The starting design is a 72-residue minibinder that lays a helix, the following loop and a strand against its target, a NIPSNAP protein from Mycobacteriales.

Target sequence, possibly one domain of the protein: MLGERAAVGPGRPGTVSRWAGTARRDRRGRAYRRWMDDVKVYVIDTVVTKPGRGKDFVDAYLRDYAPGARERGMVLERVVVSPPMWLTGESNTVTATWALDGAAGWWAMTWRGRGDEAVRRWWADAAKFVVERTRSTAAAVADIERLADV

Starting design: MRYVTVRVRLHLRDPETGRRFIRVLRLQVPESWARGGRRFTPRQLQDIALVAMDRSGALDGDFEEIEVEVER

Modelled complex:
């Protein structure tokens, strides 16, 4: 339900709200923790690897990407490979699921990654293993909330 | 439920070159979020940013800045 309400619609010019500075964390981040206690946000990477490069991608992802992601607040819940074997001449599909403490946790992670050249370089360098990648965000169905406010 | 459109300007970096660019998106939010011309709450802005980043396919490290405007 919430995802449908967040869908993009035609735009009309109006009041401008510049927001770049409002996401800064102060040293009292405890207000954000209250908001997150009820809902997790997942970040899901889905990667189609180049033929024969499935294991190479996963090894690099866990070695070179995952530590920084953890420092930004991401908790790795699962990495799976499809089909469930390393293929030598064909692509594998790798799906990695990370958890964050709500929208505020996701925002903090995003803000910590802002302008981080090492993260940008990781994704640029990883392209040598990759045919196609997507990133999506999700929540458990039971946790989906309306975007509506009273 | 009634909705209004917000126009989002998402300032991103190209992962290959590091150049800044802007992705413009339009999202629908509940009309009550824009009532009386008040500013969005932190939670509302986080939700808007999350959807905008998701729709753009942006990665961590790509994000620079976000601007949100209610369209009339």
């Amino acid at each position: 339900m919430l995802g449908e309400r967040a869908a993009v619609g035609p735009g009309r010019p109006g009041t401008v709200s510049r927001w770049a500075g409002t996401a800064r964390r102060d040293r009292r981040g405890r207000a954000y923790r209250r908001w997150m206690d009820d809902v997790k946000v997942y970040v899901i990477d889905t990667v189609v690897t180049k033929p024969g490069r499935g294991k190479d991608f996963v090894d690099a992802y866990l070695r070179d990407y995952a530590p920084g992601a953890r420092e930004r607040g991401m908790v790795l819940e699962r990495v799976v490979v499809s089909p469930p074997m390393w293929l030598t001449g064909e692509s594998n599909t790798v799906t990695a699921t990370w958890a964050l403490d709500g929208a505020a946790g996701w925002w903090a992670m995003t803000w910590r990654g802002r302008g981080d050249e090492a993260v940008r370089r990781w994704w640029a360098d990883a392209a040598k293993f990759v045919v196609e990648r997507t990133r999506s965000t999700a929540a458990a169905v039971a946790d989906i909330e309306r975007l509506a406010d009273v | 439920m009634r909705y209004v459109t917000v126009r989002v300007r998402l300032h991103l970096r190209d992962p290959e070159t590091g150049r800044r660019f802007i992705r413009v998106l339009r999202l629908q939010v509940p009309e009550s979020w824009a009532r009386g011309g008040r500013r969005f709450t932190p939670r509302q802005l986080q939700d808007i940013a999350l959807v905008a980043m998701d729709r753009s396919g942006a990665l961590d490290g790509d994000f620079e800045e976000i601007e949100v405007e209610v369209e009339r």

On the binder's helix, Gln46, Ala49, Leu50 and Met53 cover a patch around the target's Trp106 and Trp107. In the loop, Leu59 rests against target Trp123, Asp60 forms salt bridges with target Arg72 and Arg135, and Phe63 lies against target Trp107 and Trp111.

All structures and outcomes here come from computational prediction, and none has been confirmed by experiment. Each design is made from, and compared with, the best one so far, called the parent.

## Design 1: position 71

Binder Glu71 sits in a loop with no stable target contact. What does Glu71→Tyr do?

Result: Computed binding goes down sharply, and the parent stays. Tyrosine finds no stable partner either, but the pose shifts. Binder Leu45 and Ala49 lose target Trp19 and Trp106, respectively, while binder Gln46 and Ile66 gain interactions with target Trp107. No contact at position 71 explains the drop.

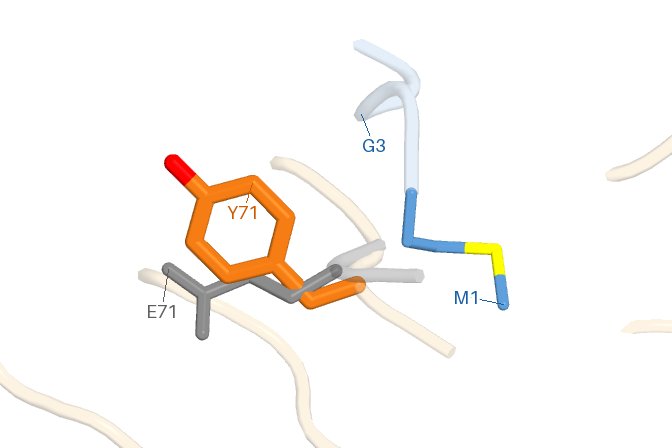
Glu71→Tyr with the old binder overlaid on the new pose, showing the old side chain in gray, the new in orange, and target Met1 and Gly3 in blue. Dashes in these pictures mark polar contacts in a single prediction; the discussion ignores those that don't recur across predictions.

## Design 2: position 71

How does Glu71→Pro, which restricts the backbone at the same spot, compare?

Result: It is predicted to be harmless, but brings no gain and is not kept. The pose moves, and proline has no lasting contact. Losing the negative charge therefore seems insufficient to explain the tyrosine result.

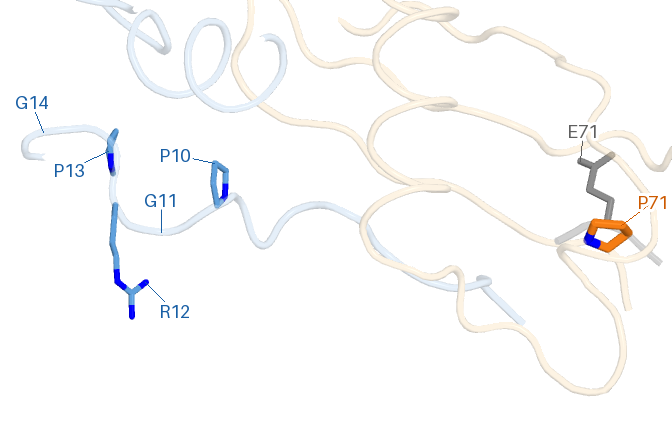
Glu71→Pro beside the target stretch from Pro10 to Gly14.

## Design 3: position 50

Leu50 faces the target from the binder's helix. What comes of Leu50→Met?

Result: The design outperforms the parent in silico and takes its place. Methionine keeps leucine's contacts with target Val41, Ala103 and Trp106, though not Thr137. In the shifted pose, binder Arg43 reaches target Ala103, and binder Asp54 loses a hydrogen bond to target Thr137. A flexible, unbranched side chain may fit this largely nonpolar patch more comfortably.

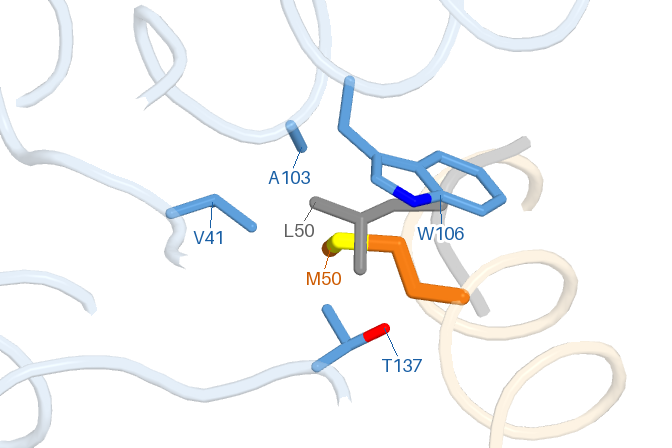
Leu50→Met among target Val41, Ala103, Trp106 and Thr137.

## Design 4: positions 58 and 67

What if Ala58→Trp in the binder's loop is combined with Glu67→Arg in its third strand?

Result: The pair is predicted to be harmful and is dropped. Where alanine only grazes target Arg135, tryptophan presses against it and Thr110. Arg67, however, gives up glutamate's salt bridge to target Arg5, and the binder's helix loses contacts with target Ala103 and Trp106. Either the bulk or the charge reversal could be responsible.

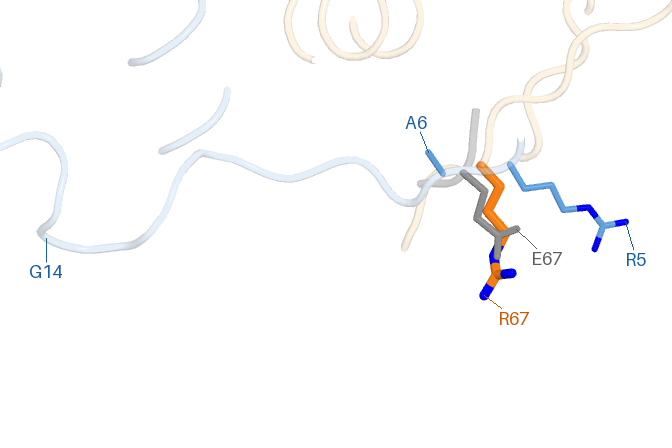
Glu67→Arg with target Arg5, Ala6 and Gly14.

## Design 5: position 57

Gly57 in the binder's loop has no consistent target partner. What happens with Gly57→Asn?

Result: Computed binding goes up, and Asn57 joins Met50 in the parent. The pose adjusts, and asparagine hydrogen-bonds to the backbone of target Arg133 and Arg135, bonds with the Arg133 side chain, and rests on Thr134. An amide both donates and accepts hydrogen bonds, which probably suits the available backbone groups of this target strand.

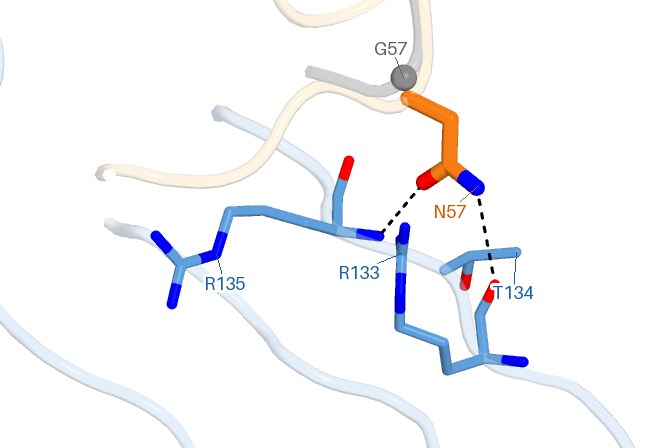
Gly57→Asn alongside target Arg133, Thr134 and Arg135.

## Design 6: position 59

Further along that binder loop, what is the effect of Leu59→Pro?

Result: The design underperforms badly in silico and is discarded. Leucine touches target Trp123, Arg133 and Arg135, whereas proline retains only Trp123. The binder resettles, gaining contacts with target Ser17 but losing the hydrogen bond from its Pro15 backbone to target Arg120. Proline's shorter reach and constrained backbone may both disturb the loop's fit.

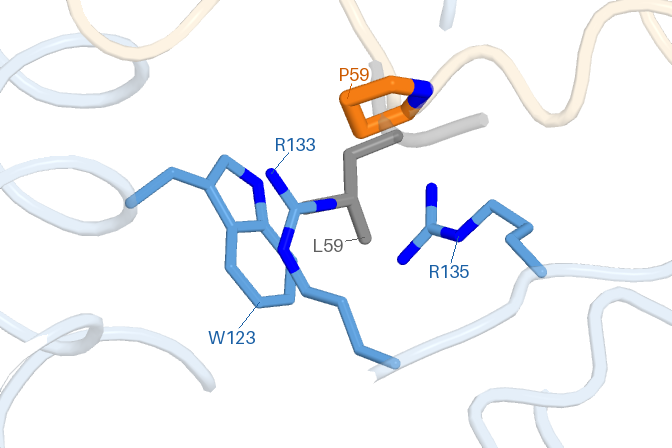
Leu59→Pro with target Trp123, Arg133 and Arg135.

## Design 7: positions 57 and 65

How does the binder fare with Asn57→Glu in the loop and Glu65→Gln in the third strand?

Result: Computed binding goes down, so neither is kept. Glu57 loses asparagine's hydrogen bonds and merely brushes target Arg133 and Thr134. Position 65 goes from no stable contact to a faint one with target Ala7. The lost bonds are the likelier cause, although the replacements are not tested separately.

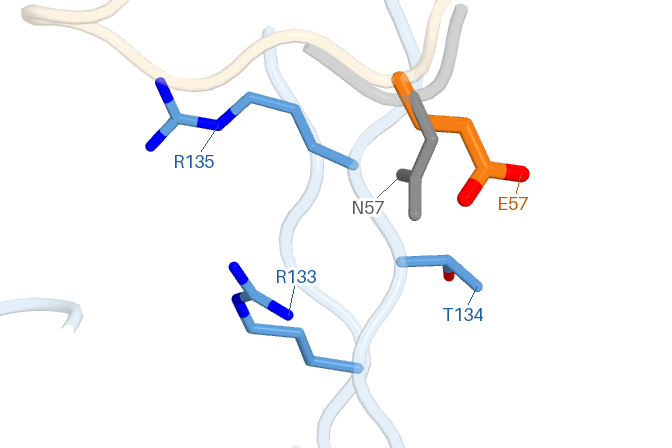
Asn57→Glu beside target Arg133, Thr134 and Arg135.

## Design 8: positions 57 and 66

Aspartate resembles asparagine in shape. What follows from Asn57→Asp together with Ile66→Val in the binder's third strand?

Result: This combination underperforms in silico and is set aside. Asp57 forms a salt bridge with target Arg133 and still bonds to the Arg135 backbone, but no longer to that of Arg133. As the pose shifts, binder position 66 trades target Val8 for packing and a backbone hydrogen bond with Trp19. Aspartate's lack of a side-chain donor may matter, though valine could contribute.

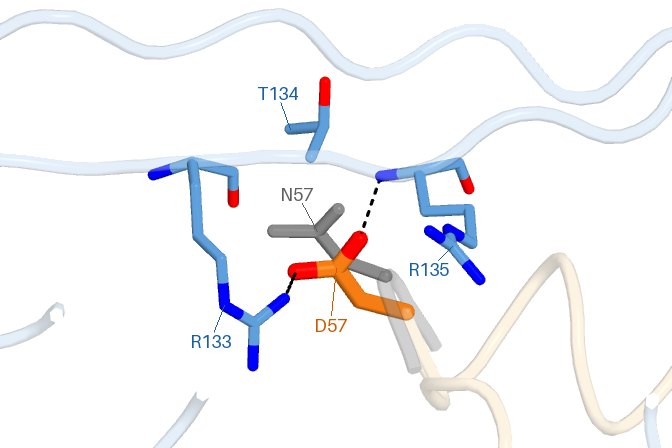
Asn57→Asp with target Arg133, Thr134 and Arg135.

## Design 9: position 71

Near the binder's tail, Glu71→Asp shortens the side chain and preserves its charge. Does that matter?

Result: Computed binding holds about level, and the parent stands. Neither acid engages the target consistently, and binder Pro42 loses contact with target Trp19 at no evident cost.

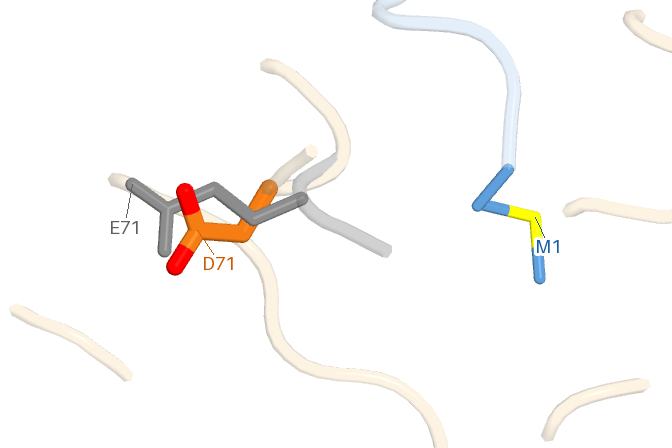
Glu71→Asp with target Met1.

## Design 10: position 67

Binder Glu67 pairs with target Arg5. What does Glu67→Tyr do on this strand?

Result: The replacement is predicted to be harmless, without earning a place. The salt bridge disappears, and tyrosine only skims target Ala7. That bridge seems dispensable, as charge pairs exposed to water often are.

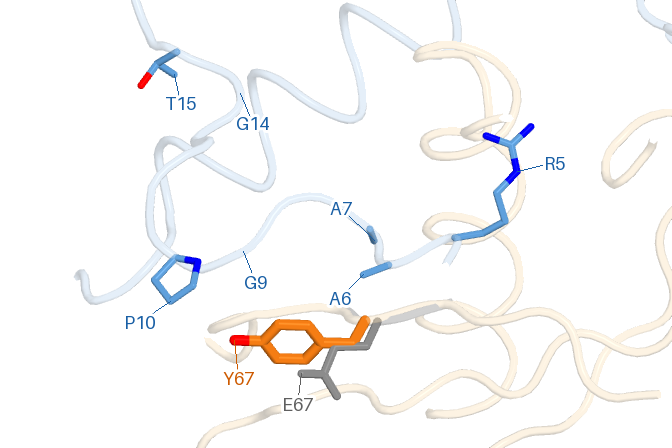
Glu67→Tyr with target residues including Arg5, Ala6 and Ala7.

## Design 11: position 58

What happens when Ala58→Leu enlarges a side chain in the binder's loop?

Result: The design roughly matches the parent in silico, and alanine stays. Like alanine, leucine scarcely reaches target Arg135. New contacts from binder Met53 to target Thr110, and between the backbones of binder Phe63 and target Gly115, bring no clear benefit.

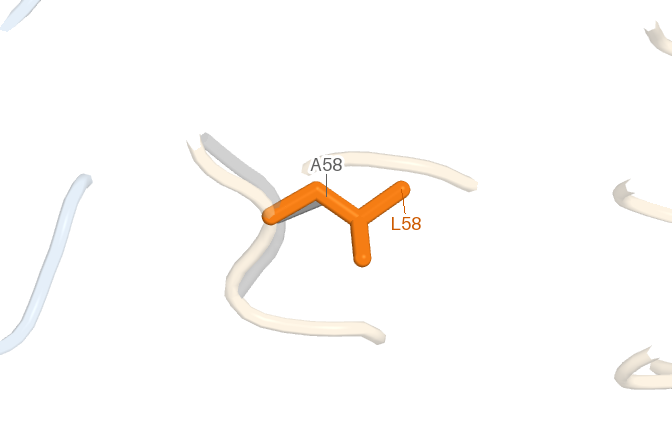
Ala58→Leu, with no target residue near enough to be drawn.

## Design 12: positions 47 and 64

Asp47→Tyr on the binder's helix and Glu64→Gln on its third strand each remove a negative charge. What is their joint effect?

Result: The pair is predicted to be helpful, and both enter the parent. Aspartate hardly meets target Ala103, whereas tyrosine lies against target Leu147 and Ala148. Gln64 preserves the hydrogen bond from its own backbone to target Arg114. Binder Pro15, Glu16 and Trp33 also gain contacts, while Arg43 and Gln46 leave target Ala103. A ring covering nonpolar surface is a plausible explanation, but neither replacement can be credited alone.

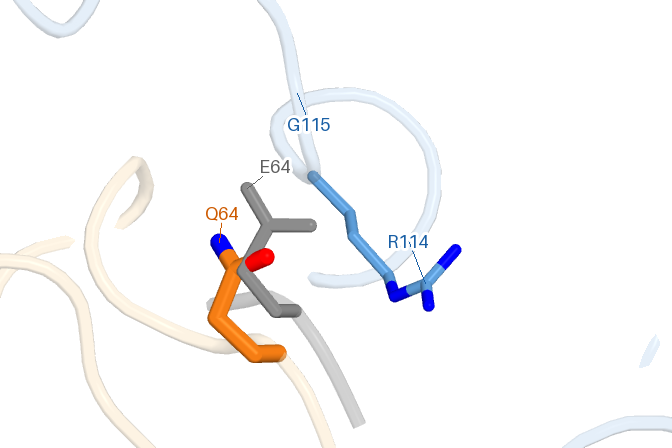
Glu64→Gln next to target Arg114 and Gly115.

## Design 13: position 42

Early in the binder's helix, what does Pro42→Asn change?

Result: Computed binding is essentially unchanged, and proline is retained. Proline has no regular partner in the parent, and asparagine only glances off target Thr22. This position appears to contribute little directly.

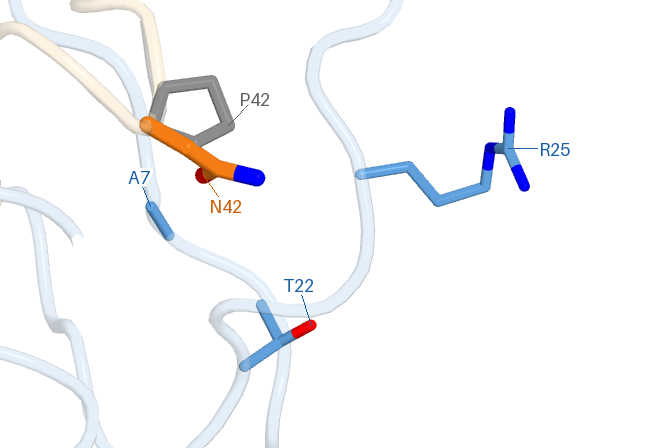
Pro42→Asn with target Ala7, Thr22 and Arg25, the old binder overlaid on the new pose.

## Design 14: positions 16 and 61

How do Glu16→Asp and Gly61→Ala, in separate binder loops, play out together?

Result: They are predicted to be harmful and are left behind. Position 16 exchanges contact with target Ala124 for a salt bridge to Arg120, while position 61 loses its light touch on target Gly113 and Val119. The pose moves, and binder Pro15 loses its hold on target Arg120 and Trp123. The new bridge may not repay those losses, or the loop may need glycine's flexibility.

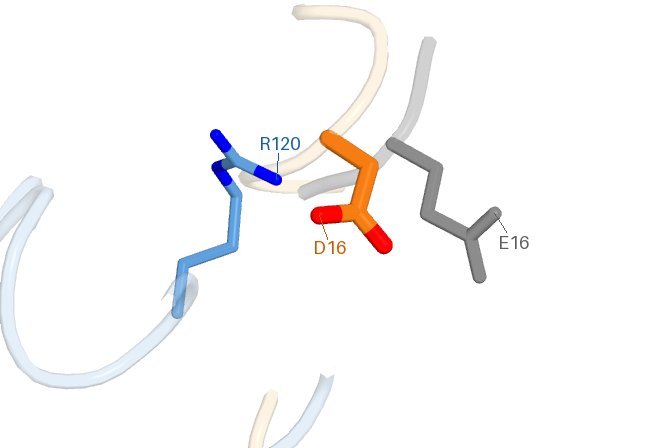
Glu16→Asp with target Arg120, the old binder superimposed on the new pose.

## Design 15: positions 53 and 64

What should we expect from Met53→Ile on the binder's helix with Gln64→His on its third strand?

Result: Computed binding goes down, and the parent remains. Isoleucine still contacts target Trp106, and histidine adds a hydrogen bond to target Arg114 while keeping the backbone one. Yet the pose shifts, and binder Pro15 and Glu16 lose their contacts. Isoleucine's branching near the backbone might alter how the helix sits, but its effect cannot be separated from histidine's.

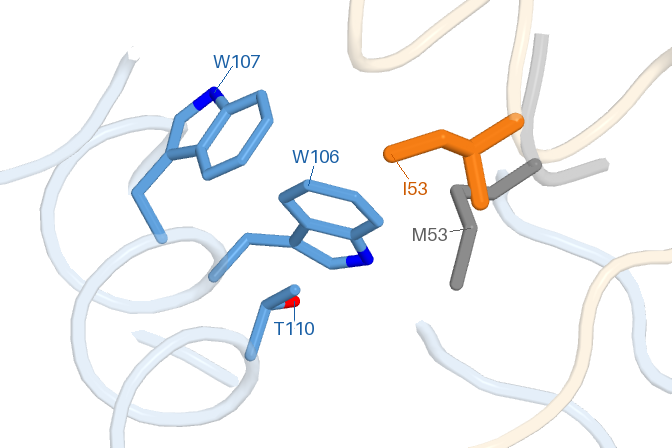
Met53→Ile with target Trp106, Trp107 and Thr110.

## Design 16: position 67

Threonine is small and common in strands. How does the binder respond to Glu67→Thr?

Result: The design performs on a par with the parent in silico and is not adopted. The salt bridge to target Arg5 gives way to marginal contact with Arg5 and Ala6. As with tyrosine here, the bridge appears to matter little.

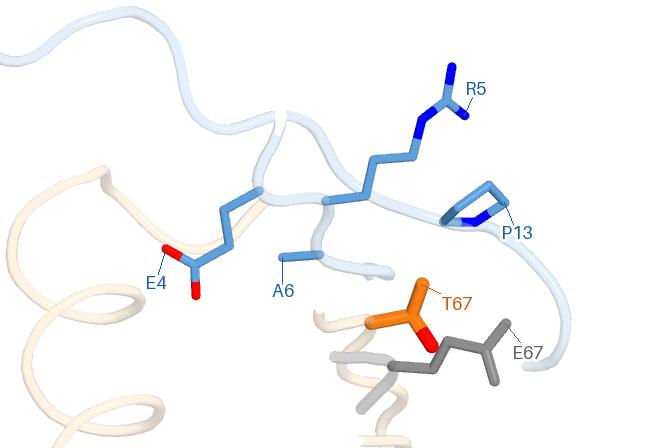
Glu67→Thr with target Glu4, Arg5, Ala6 and Pro13.

## Design 17: positions 47 and 59

Where do Tyr47→Arg on the helix and Leu59→Met in the loop leave the binder?

Result: Together they are predicted to be harmless, but they do not displace the parent. Arginine keeps contact with target Leu147, hydrogen-bonds to its backbone and touches Val150 in place of Ala148. Methionine retains leucine's target partners, Trp123, Arg133 and Arg135, although binder Asn57 loses some bonding to Arg133. Both long side chains may be adequate substitutes, or their effects may cancel.

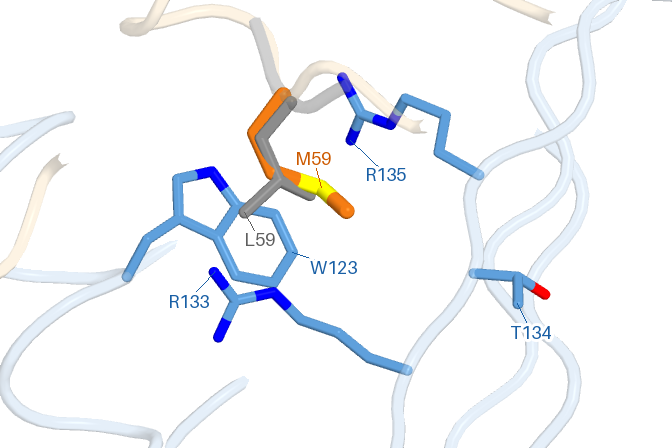
Leu59→Met among target Trp123, Arg133, Thr134 and Arg135.

## What this target wants

The best overall is design 12, which carries Asp47→Tyr, Leu50→Met, Gly57→Asn and Glu64→Gln. It far outperforms the starting design in silico, and its interface is predicted with confidence.

Final design: MRYVTVRVRLHLRDPETGRRFIRVLRLQVPESWARGGRRFTPRQLQYIAMVAMDRSNALDGDFQEIEVEVER

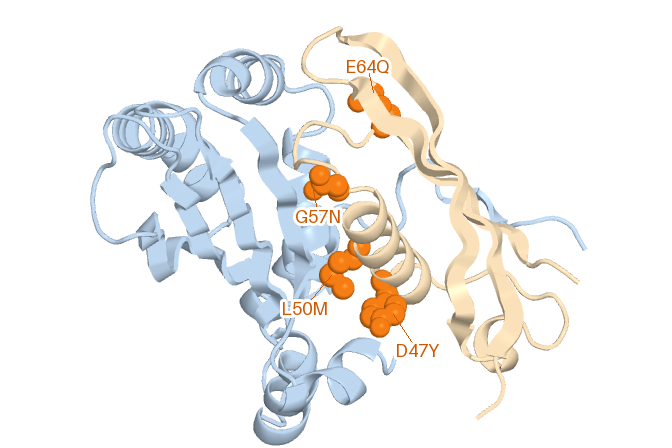
The whole final complex, with the target pale blue, the binder pale orange and the side chains that differ from the start as orange spheres.

The predictions favor a binder helix with a nonpolar face against target Trp106 and Trp107, with methionine preferred over leucine at position 50. At binder position 47, they appear to favor a side chain long enough to reach target Leu147, although tyrosine and arginine are each tested only alongside another replacement.

In the binder's loop, they favor asparagine at 57 to hydrogen-bond with the target strand, and leucine or perhaps methionine at 59 to span target Trp123, Arg133 and Arg135. Binder Asp60 supplies an acid for target Arg72 and Arg135, and Phe63 a ring for target Trp107 and Trp111, though neither is varied. Binder position 64 bonds through its backbone, and the salt bridge at 67 appears optional.

The predictions argue most strongly against proline at binder position 59 and, for unclear reasons, tyrosine at 71. With less certainty, because the replacements come in pairs, they disfavor an acid at 57, tryptophan at 58 with arginine at 67, and combinations that cost binder Pro15 its contacts with target Arg120 and Trp123, even when a new salt bridge or hydrogen bond forms in exchange.